The target, multidrug resistance-associated protein 4-like from Diabrotica, poses a problem of mixed chemistry. Its site includes the edge of a β-strand, whose backbone needs hydrogen-bond partners, set among hydrophobic side chains, charged groups and a polar turn. A minibinder of 83 residues has to accommodate them together.

Target sequence: MRFANFTLITIAHRLQTIMQTDKVLLMDNGYLVECDHPYRLILKRGKFYDLVQQTGDATAAHLEDMAYKHFTQHHS

Starting binder: SPSVKIIVVLPMRGGKLLVVVLIPEPEEKISEEELERIIEEIREISRELLKEYGDSEEFRKEFIRKLRELARKYNLRVEEIKQ

Predicted starting complex, target first:
């Protein structure tokens, strides 16, 4: 999945919202392909991880940190 | 126990993401069993709509409609994230 520059900025903004949730259901071609906490999905390095990485190294690191903080806040 | 938010992410053509957030009403808890039921219902909805519409714009419109119906069934708020 490839995106134009302005589309990448939009996706990064939406990913910030996603990182502050407990369960992400990622649909691909109409199928539910991943279903877990966003931090755990990032650790699995699957399709959700790939989507996060498309935002660029600095943004992806920030998004992962957001997911990690939310994960530890709700699991400690 | 903490409140569970469910986010459904649909990549769309043209590089857009449709994000639908399902949020329990305040003071309401979703059990792990109820969460798994909701997830399976979402999976069933997608399978049924794929049979009828394929991966199409009609699929996405009907999928959102069905998600709103599911949210009412489980007393969930629905937020669509738009820019």
């Amino acid at each position: 999945m490839r995106f134009a520059n302005f589309t990448l900025i939009t996706i990064a903004h939406r990913l910030q919202t996603i990182m502050q949730t407990d369960k992400v259901l990622l649909m691909d071609n109409g199928y539910l392909v991943e279903c877990d906490h966003p931090y755990r999905l990032i650790l699995k390095r699957g399709k959700f991880y790939d989507l996060v990485q498309q935002t660029g190294d600095a943004t992806a690191a920030h998004l992962e940190d957001m997911a990690y903080k939310h994960f530890t806040q709700h699991h400690s | 126990s903490p409140s569970v938010k469910i986010i459904v992410v649909l990549p769309m053509r043209g590089g857009k993401l449709l994000v639908v957030v399902l949020i329990p009403e305040p003071e309401e808890k979703i059990s792990e069993e109820e969460l798994e039921r909701i997830i399976e219902e979402i999976r069933e909805i997608s399978r049924e709509l794929l049979k009828e519409y394929g991966d199409s714009e009609e699929f996405r419109k009907e999928f959102i409609r069905k998600l709103r119906e599911l949210a009412r069934k489980y007393n969930l708020r629905v937020e669509e994230i738009k820019q």

All structures and binding changes here are a computational model's predictions, not experimental observations. Each mutant is compared with the parent, the best design up to that point, and mutations are always in the binder.

Problem: The first mutant combines E25Q and L50Y. Binder E25 lies in a loop with no lasting target contact, while L50, in helix 1, rests against target G30 and Y31. What do these mutations do?

Solution: The predicted effect is positive, and the mutant becomes the parent. Y50 lies against target N29 and G30 and hydrogen-bonds to N29, although binder D55 and F59 lose contact with that turn. Q25 stays out of the interface, so the tyrosine, which offers both a flat ring and a polar group, is the likelier contributor, but the mutations are not tested apart.

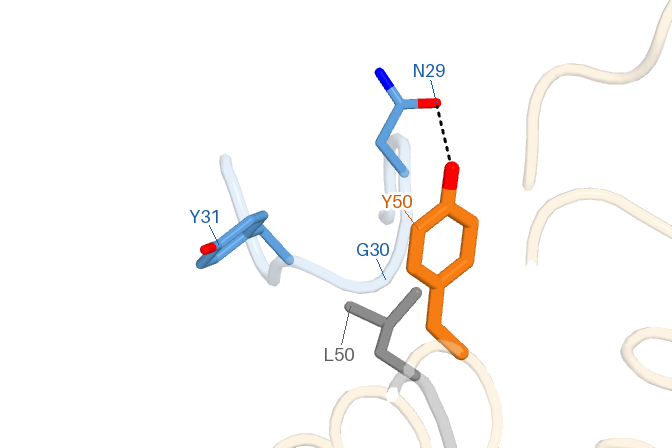
L50Y beside target N29, G30 and Y31, with the old side chain gray, the new one orange and target residues blue. Only one of the repeated predictions is pictured each time, with dashes for its possible hydrogen bonds; a bond that most other predictions lack is treated as absent in the text.

Problem: Binder K5, in strand 1, touches target T21 and hydrogen-bonds through its backbone to D22. Binder I81, in a loop, meets target R14. How does K5R with I81T fare?

Solution: Predicted binding is about the same, so the parent stays. R5 keeps target T21 and still makes backbone bonds, now to D22 and K23, while T81 only grazes R14. Backbone bonding probably depends little on which long, basic side chain is attached.

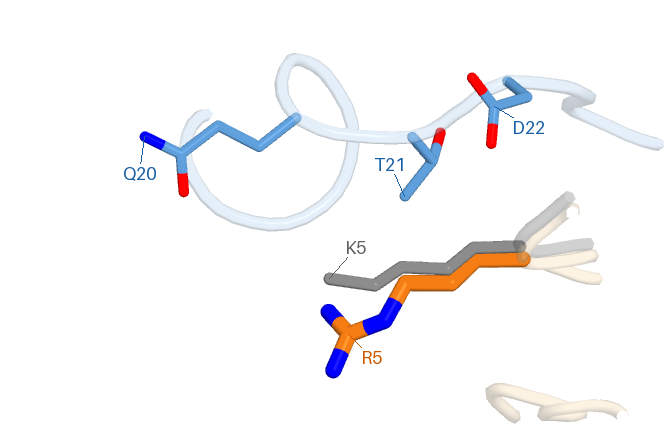
K5R near target Q20, T21 and D22.

Problem: In helix 1, binder R47 leans on target Y31, and Y50 engages target N29 and G30. What follows from R47K and Y50K?

Solution: This pair has a negative predicted effect and is dropped. K47 has no stable contact. K50 reaches target N29, G30 and Y31 and bonds to the N29 backbone, and binder D55 and F59 return to the turn. Flexible lysines may replace the flat guanidinium and aromatic groups poorly, though either mutation could be responsible.

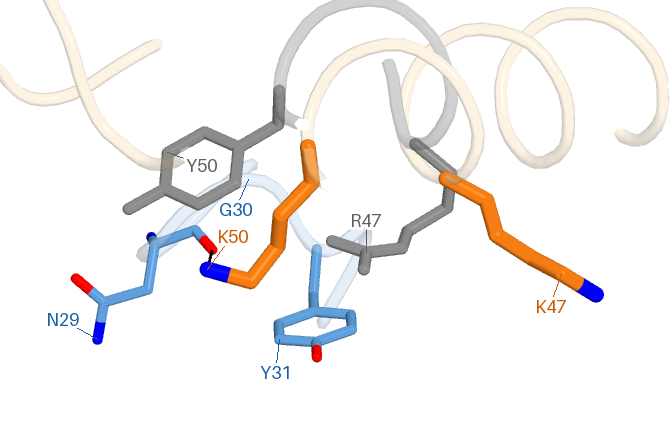
Y50K and R47K with target N29, G30 and Y31.

Problem: Binder I6, in strand 1, brushes target K23 and L25, and I42, in helix 1, sits on that same leucine. What happens with I6D and I42W?

Solution: The effect on predicted binding is negative, and the parent is kept. The binder shifts, its I7 loses target I18 and T21, and W42 makes only faint contact with target L25 and M27. D6 forms backbone bonds with target D22 and K23 but brings its negative charge close to that of D22. Charge repulsion and tryptophan's bulk are both plausible causes.

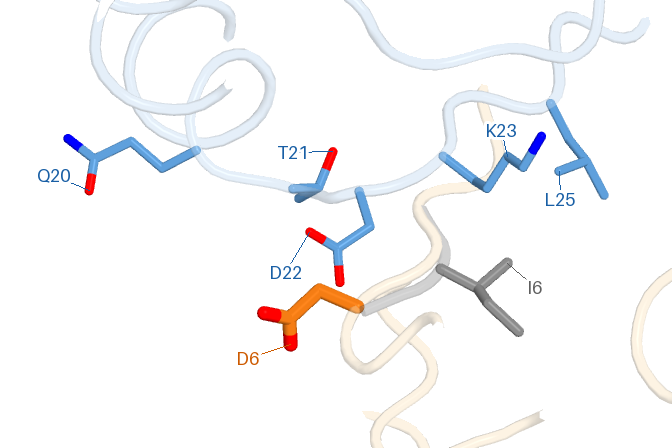
I6D among target T21, D22, K23 and L25.

Problem: Binder G15, in strand 2, skims target T7, and I81 contacts target R14. What comes of G15A plus I81K?

Solution: The predicted effect is neutral, and neither is retained. A15 meets target F3, K81 scarcely reaches target T17, and binder V19 loses target I18. Gains and losses in packing may cancel.

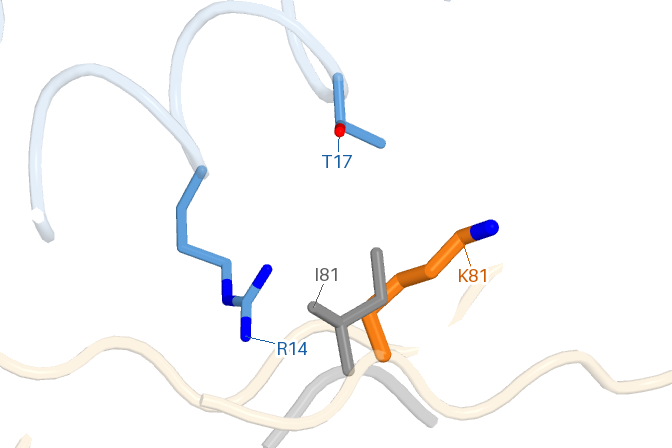
I81K beside target R14 and T17.

Problem: Binder L10, in strand 1, lies against target M27. What does shortening it with L10V do?

Solution: On its own, it has a positive predicted effect, and V10 joins the parent. The contact with target M27 persists, binder V8 now meets M27 too, and the backbone of binder L17 bonds to target R14. A compact, β-branched residue favors strand geometry and may let its neighbors settle closer.

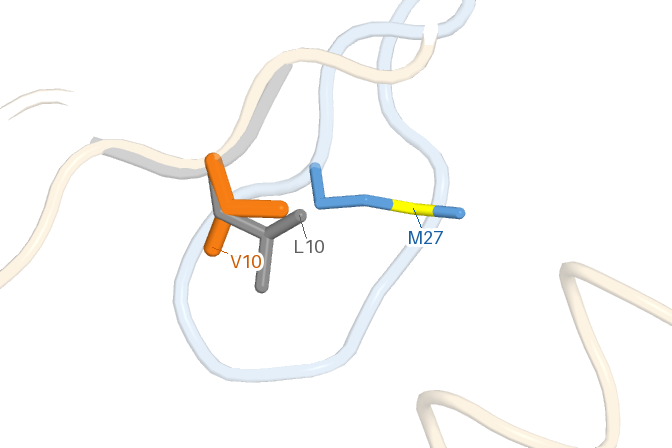
L10V next to target M27.

Problem: Binder I7, in strand 1, contacts target I18 and T21 and pairs its backbone with K23 and L25. Binder R43, in helix 1, rests on target L32. How do I7A and R43A compare?

Solution: The predicted effect is strongly positive, and both pass into the parent. The alanines preserve those contacts. Binder I6, V21 and I81 gain contact with target L25, T21 and R14 respectively, while V8 loosens from target M27. Less bulk probably lets the surfaces fit more closely, but the credit cannot be divided between the mutations.

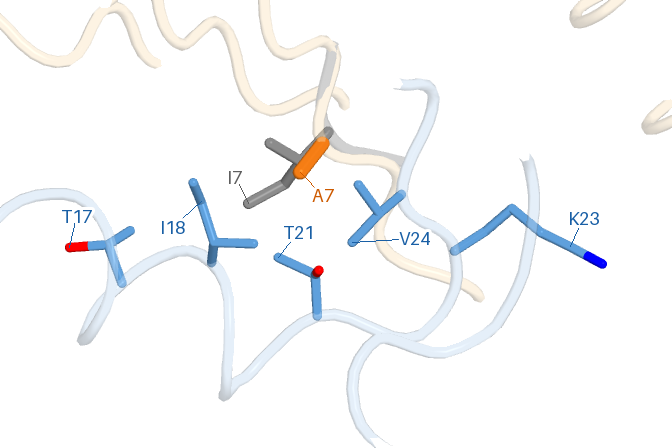
I7A amid target T17, I18, T21, K23 and V24.

Problem: Binder G15 has only glancing contacts with target F3, T7 and I11. Does G15K matter?

Solution: Predicted binding hardly moves, and glycine stays. K15 merely brushes target I11, and binder A7 picks up target V24. Like the alanine earlier, lysine seems to find room at this fringe of the interface.

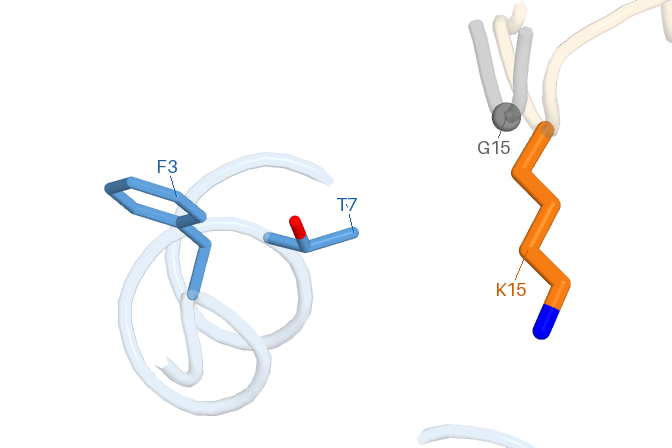
G15K near target F3 and T7.

Problem: Binder I6 now rests on target L25. Binder L17, in strand 2, nestles against target I11, R14 and L51, with a backbone bond to R14. What results from I6R and L17A?

Solution: A large negative effect is predicted, so the parent stands. The binder moves on the target, and A17 retains only the backbone bond, while R6 lies along target K23 and L25. Uncovering a hydrophobic patch is a likely cost, and placing arginine beside a lysine may add to it.

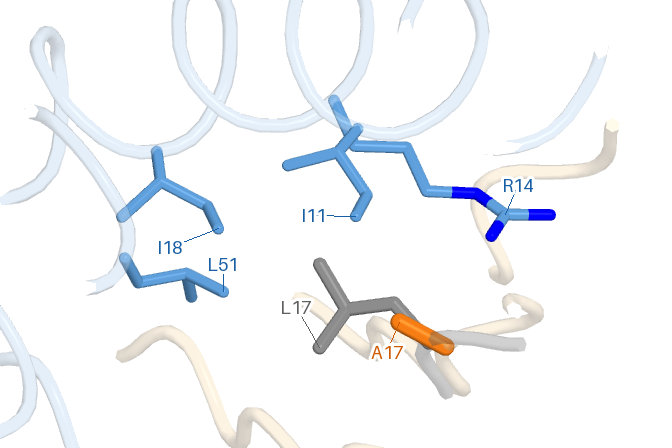
L17A with target I11, R14, I18 and L51.

Problem: Binder V8, in strand 1, lightly touches target L25 and M27, and Y50 hydrogen-bonds to target N29. What about V8F with Y50L?

Solution: The predicted effect is strongly negative, and the mutant is set aside. F8 presses against target L25 and M27, but the binder is displaced, and its I42, A43 and S46 lose target L25, L32 and M27 respectively. L50 stays at the turn without the hydrogen bond. The phenyl ring may wedge helix 1 away, though losing tyrosine could also contribute.

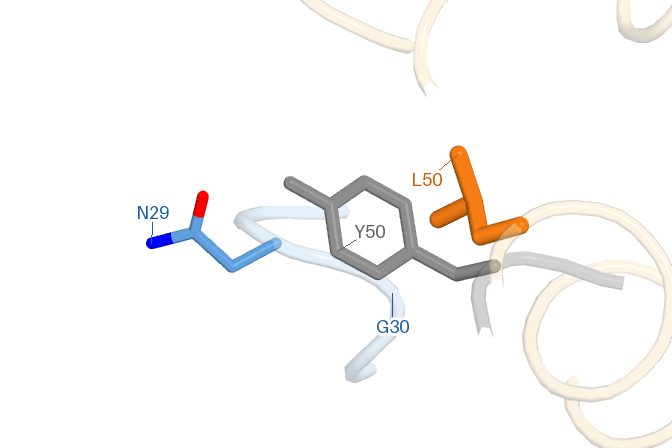
Y50L beside target N29 and G30.

Problem: Binder V10 contacts target M27, and L35, in helix 1, just reaches target K23. How does a mutant with V10T and L35I behave?

Solution: It is level with the parent in predicted binding and is not adopted. T10 keeps target M27, I35 has no regular partner, and binder I39 gains target K23. Threonine resembles valine in outline, which suggests that shape matters more than strict hydrophobicity at position 10.

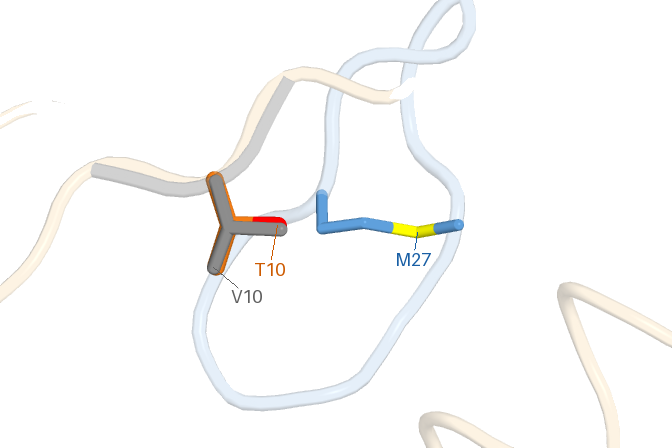
V10T next to target M27.

Problem: Binder V9, in strand 1, sits against target I18 and L26 and pairs its backbone with L25 and M27. The binder's terminal Q83 touches target R14. What do V9L and Q83D bring?

Solution: The net predicted effect is neutral, leaving the parent in place. L9 adds target V24 and F48, but binder L17, V19 and V21 lose target I11, R14 and T21 respectively. D83 only skirts target T10, H13 and R14. Extra packing on strand 1 may be offset by looser packing on strand 2.

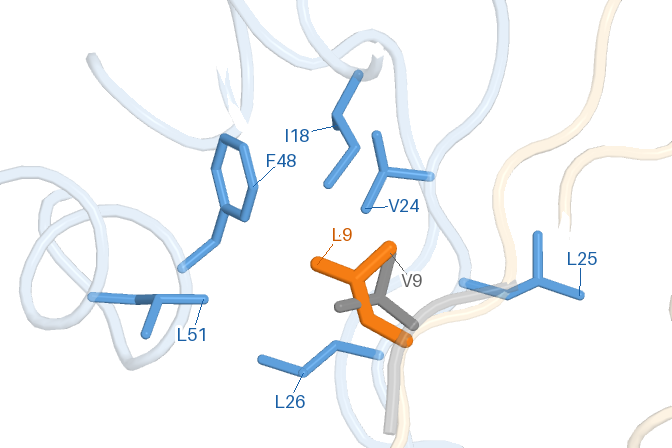
V9L among target I18, V24, L26 and F48.

Problem: Binder F63, in helix 2, grazes target M27, while I81 lies on target R14 and T17. What is the effect of F63Y with I81V?

Solution: Little change is predicted, and neither is carried forward. Y63 remains marginal and V81 keeps the same partners, so these conservative mutations appear to leave the fit largely intact.

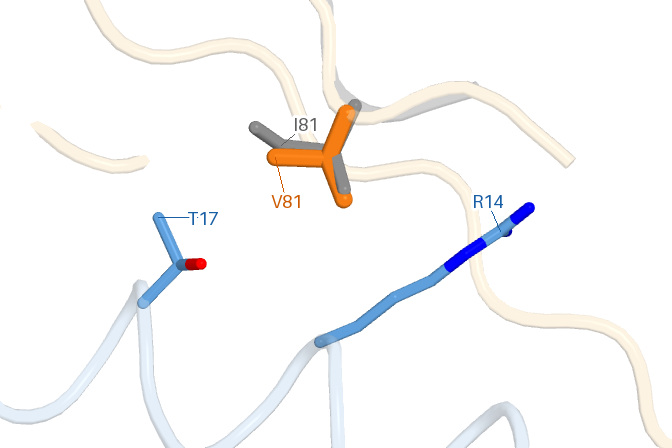
I81V beside target R14 and T17.

Problem: In helix 1, binder S46 touches target M27, R47 touches target Y31, and both bond to the backbone of target G30. Where do S46Y and R47N lead?

Solution: Their predicted effect is neutral, and the parent holds. Y46 spreads over target M27, D28, G30 and Y31 and bonds to the N29 and G30 backbone. N47 bonds to target G30 but gives up Y31. The mutations may offset each other, or the broader contact may simply be worth little.

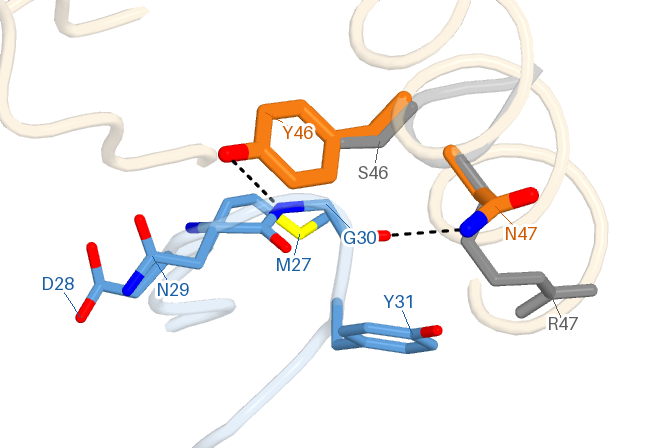
S46Y and R47N along target M27 through Y31.

Problem: Binder K5 touches target T21 and pairs with the D22 and K23 backbone, while K16, in strand 2, skims target F3. What if K5R accompanies K16A?

Solution: Modelled binding is essentially unchanged, and both lysines remain. R5 reproduces the contacts of K5, and A16 makes no persistent contact. This fits a mainly backbone role at position 5 and a peripheral one at 16.

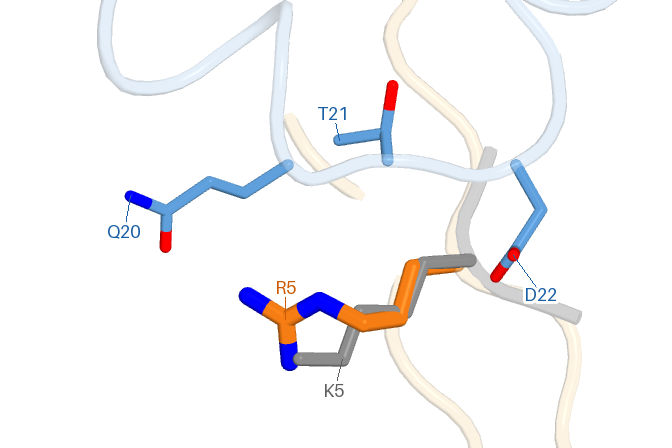
K5R alongside target Q20, T21 and D22.

Problem: Binder I81 contacts target R14 and T17, both polar residues. What does I81Q do alone?

Solution: The predicted effect is negligible, so isoleucine stays. Q81 keeps these partners and adds a hydrogen bond to target T17. Such a bond may do little more than replace one made with water.

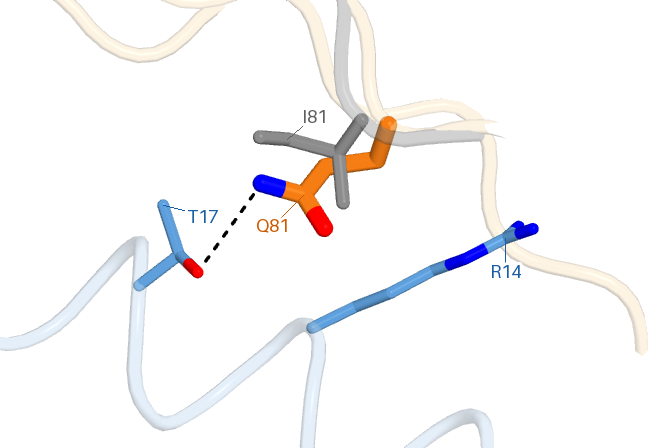
I81Q with target R14 and T17.

Problem: Binder I6 lies against target L25. How does I6D fare without a second mutation?

Solution: Its predicted effect is strongly negative, and it is rejected. D6 hardly reaches target K23 and L25, and binder V21 loses target T21, although binder V4 and I39 gain contacts. Aspartate is a poor strand former and a poor partner for leucine. Since the mutant containing I6R also suffers, this position probably needs a nonpolar side chain.

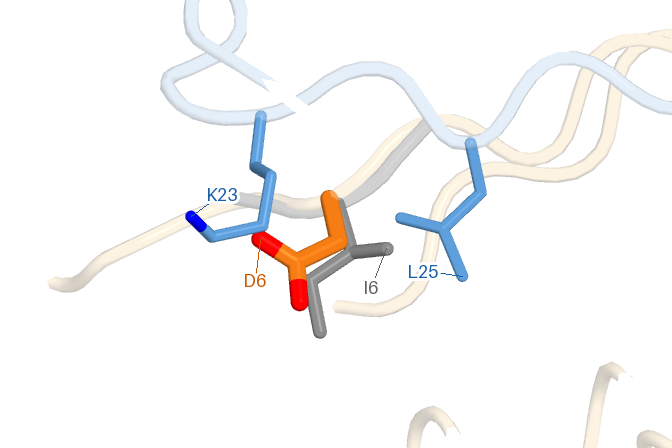
I6D near target K23 and L25.

Problem: Binder K16 brushes target F3, and A43 rests on target L32. What follows from K16E and A43G?

Solution: Together they have a neutral predicted effect, and the parent is unchanged. E16 and G43 make only slight contact with target R14 and G30 respectively, and the backbone of binder Q83 gains a bond to R14. The lost contact with target L32 seems either dispensable or compensated.

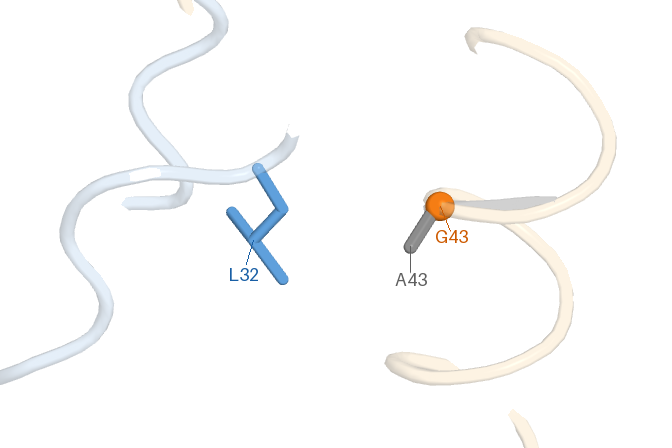
A43G beside target L32.

The best design overall carries I7A, L10V, E25Q, R43A and L50Y. Its predicted binding is far better than that of the start, and its interface is modelled with confidence.

Best binder: SPSVKIAVVVPMRGGKLLVVVLIPQPEEKISEEELERIIEEIAEISRELYKEYGDSEEFRKEFIRKLRELARKYNLRVEEIKQ

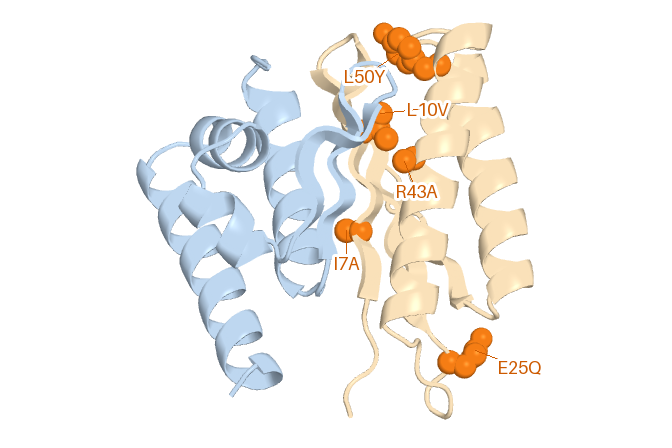
The whole final complex, with the target pale blue, the binder pale orange and side chains that differ from the start as orange spheres.

The predictions favor a binder whose strand 1 pairs, through the backbone at positions 5, 7 and 9, with target D22, K23, L25 and M27. Along that strand they favor nonpolar isoleucine at 6, alanine at 7, valine or leucine at 9, and a compact β-branched residue at 10. On strand 2, leucine at 17 covers target I11 and L51. Helix 1 does best with a small residue at 43, near target L32, and tyrosine at 50, against the turn at target N29 and G30. Of these preferences, only those at 6 and 10 are isolated by single mutations.

The predictions argue against charge at binder position 6 and, less certainly, against large aromatics at 8 or 42, trimming L17 or replacing Y50. Positions 15, 16 and 81 tolerate varied side chains. Added contacts alone often bring no predicted gain, and the best modelled fit has modest side chains along the paired strand, with strand 2 and helix 1 both seated against the target.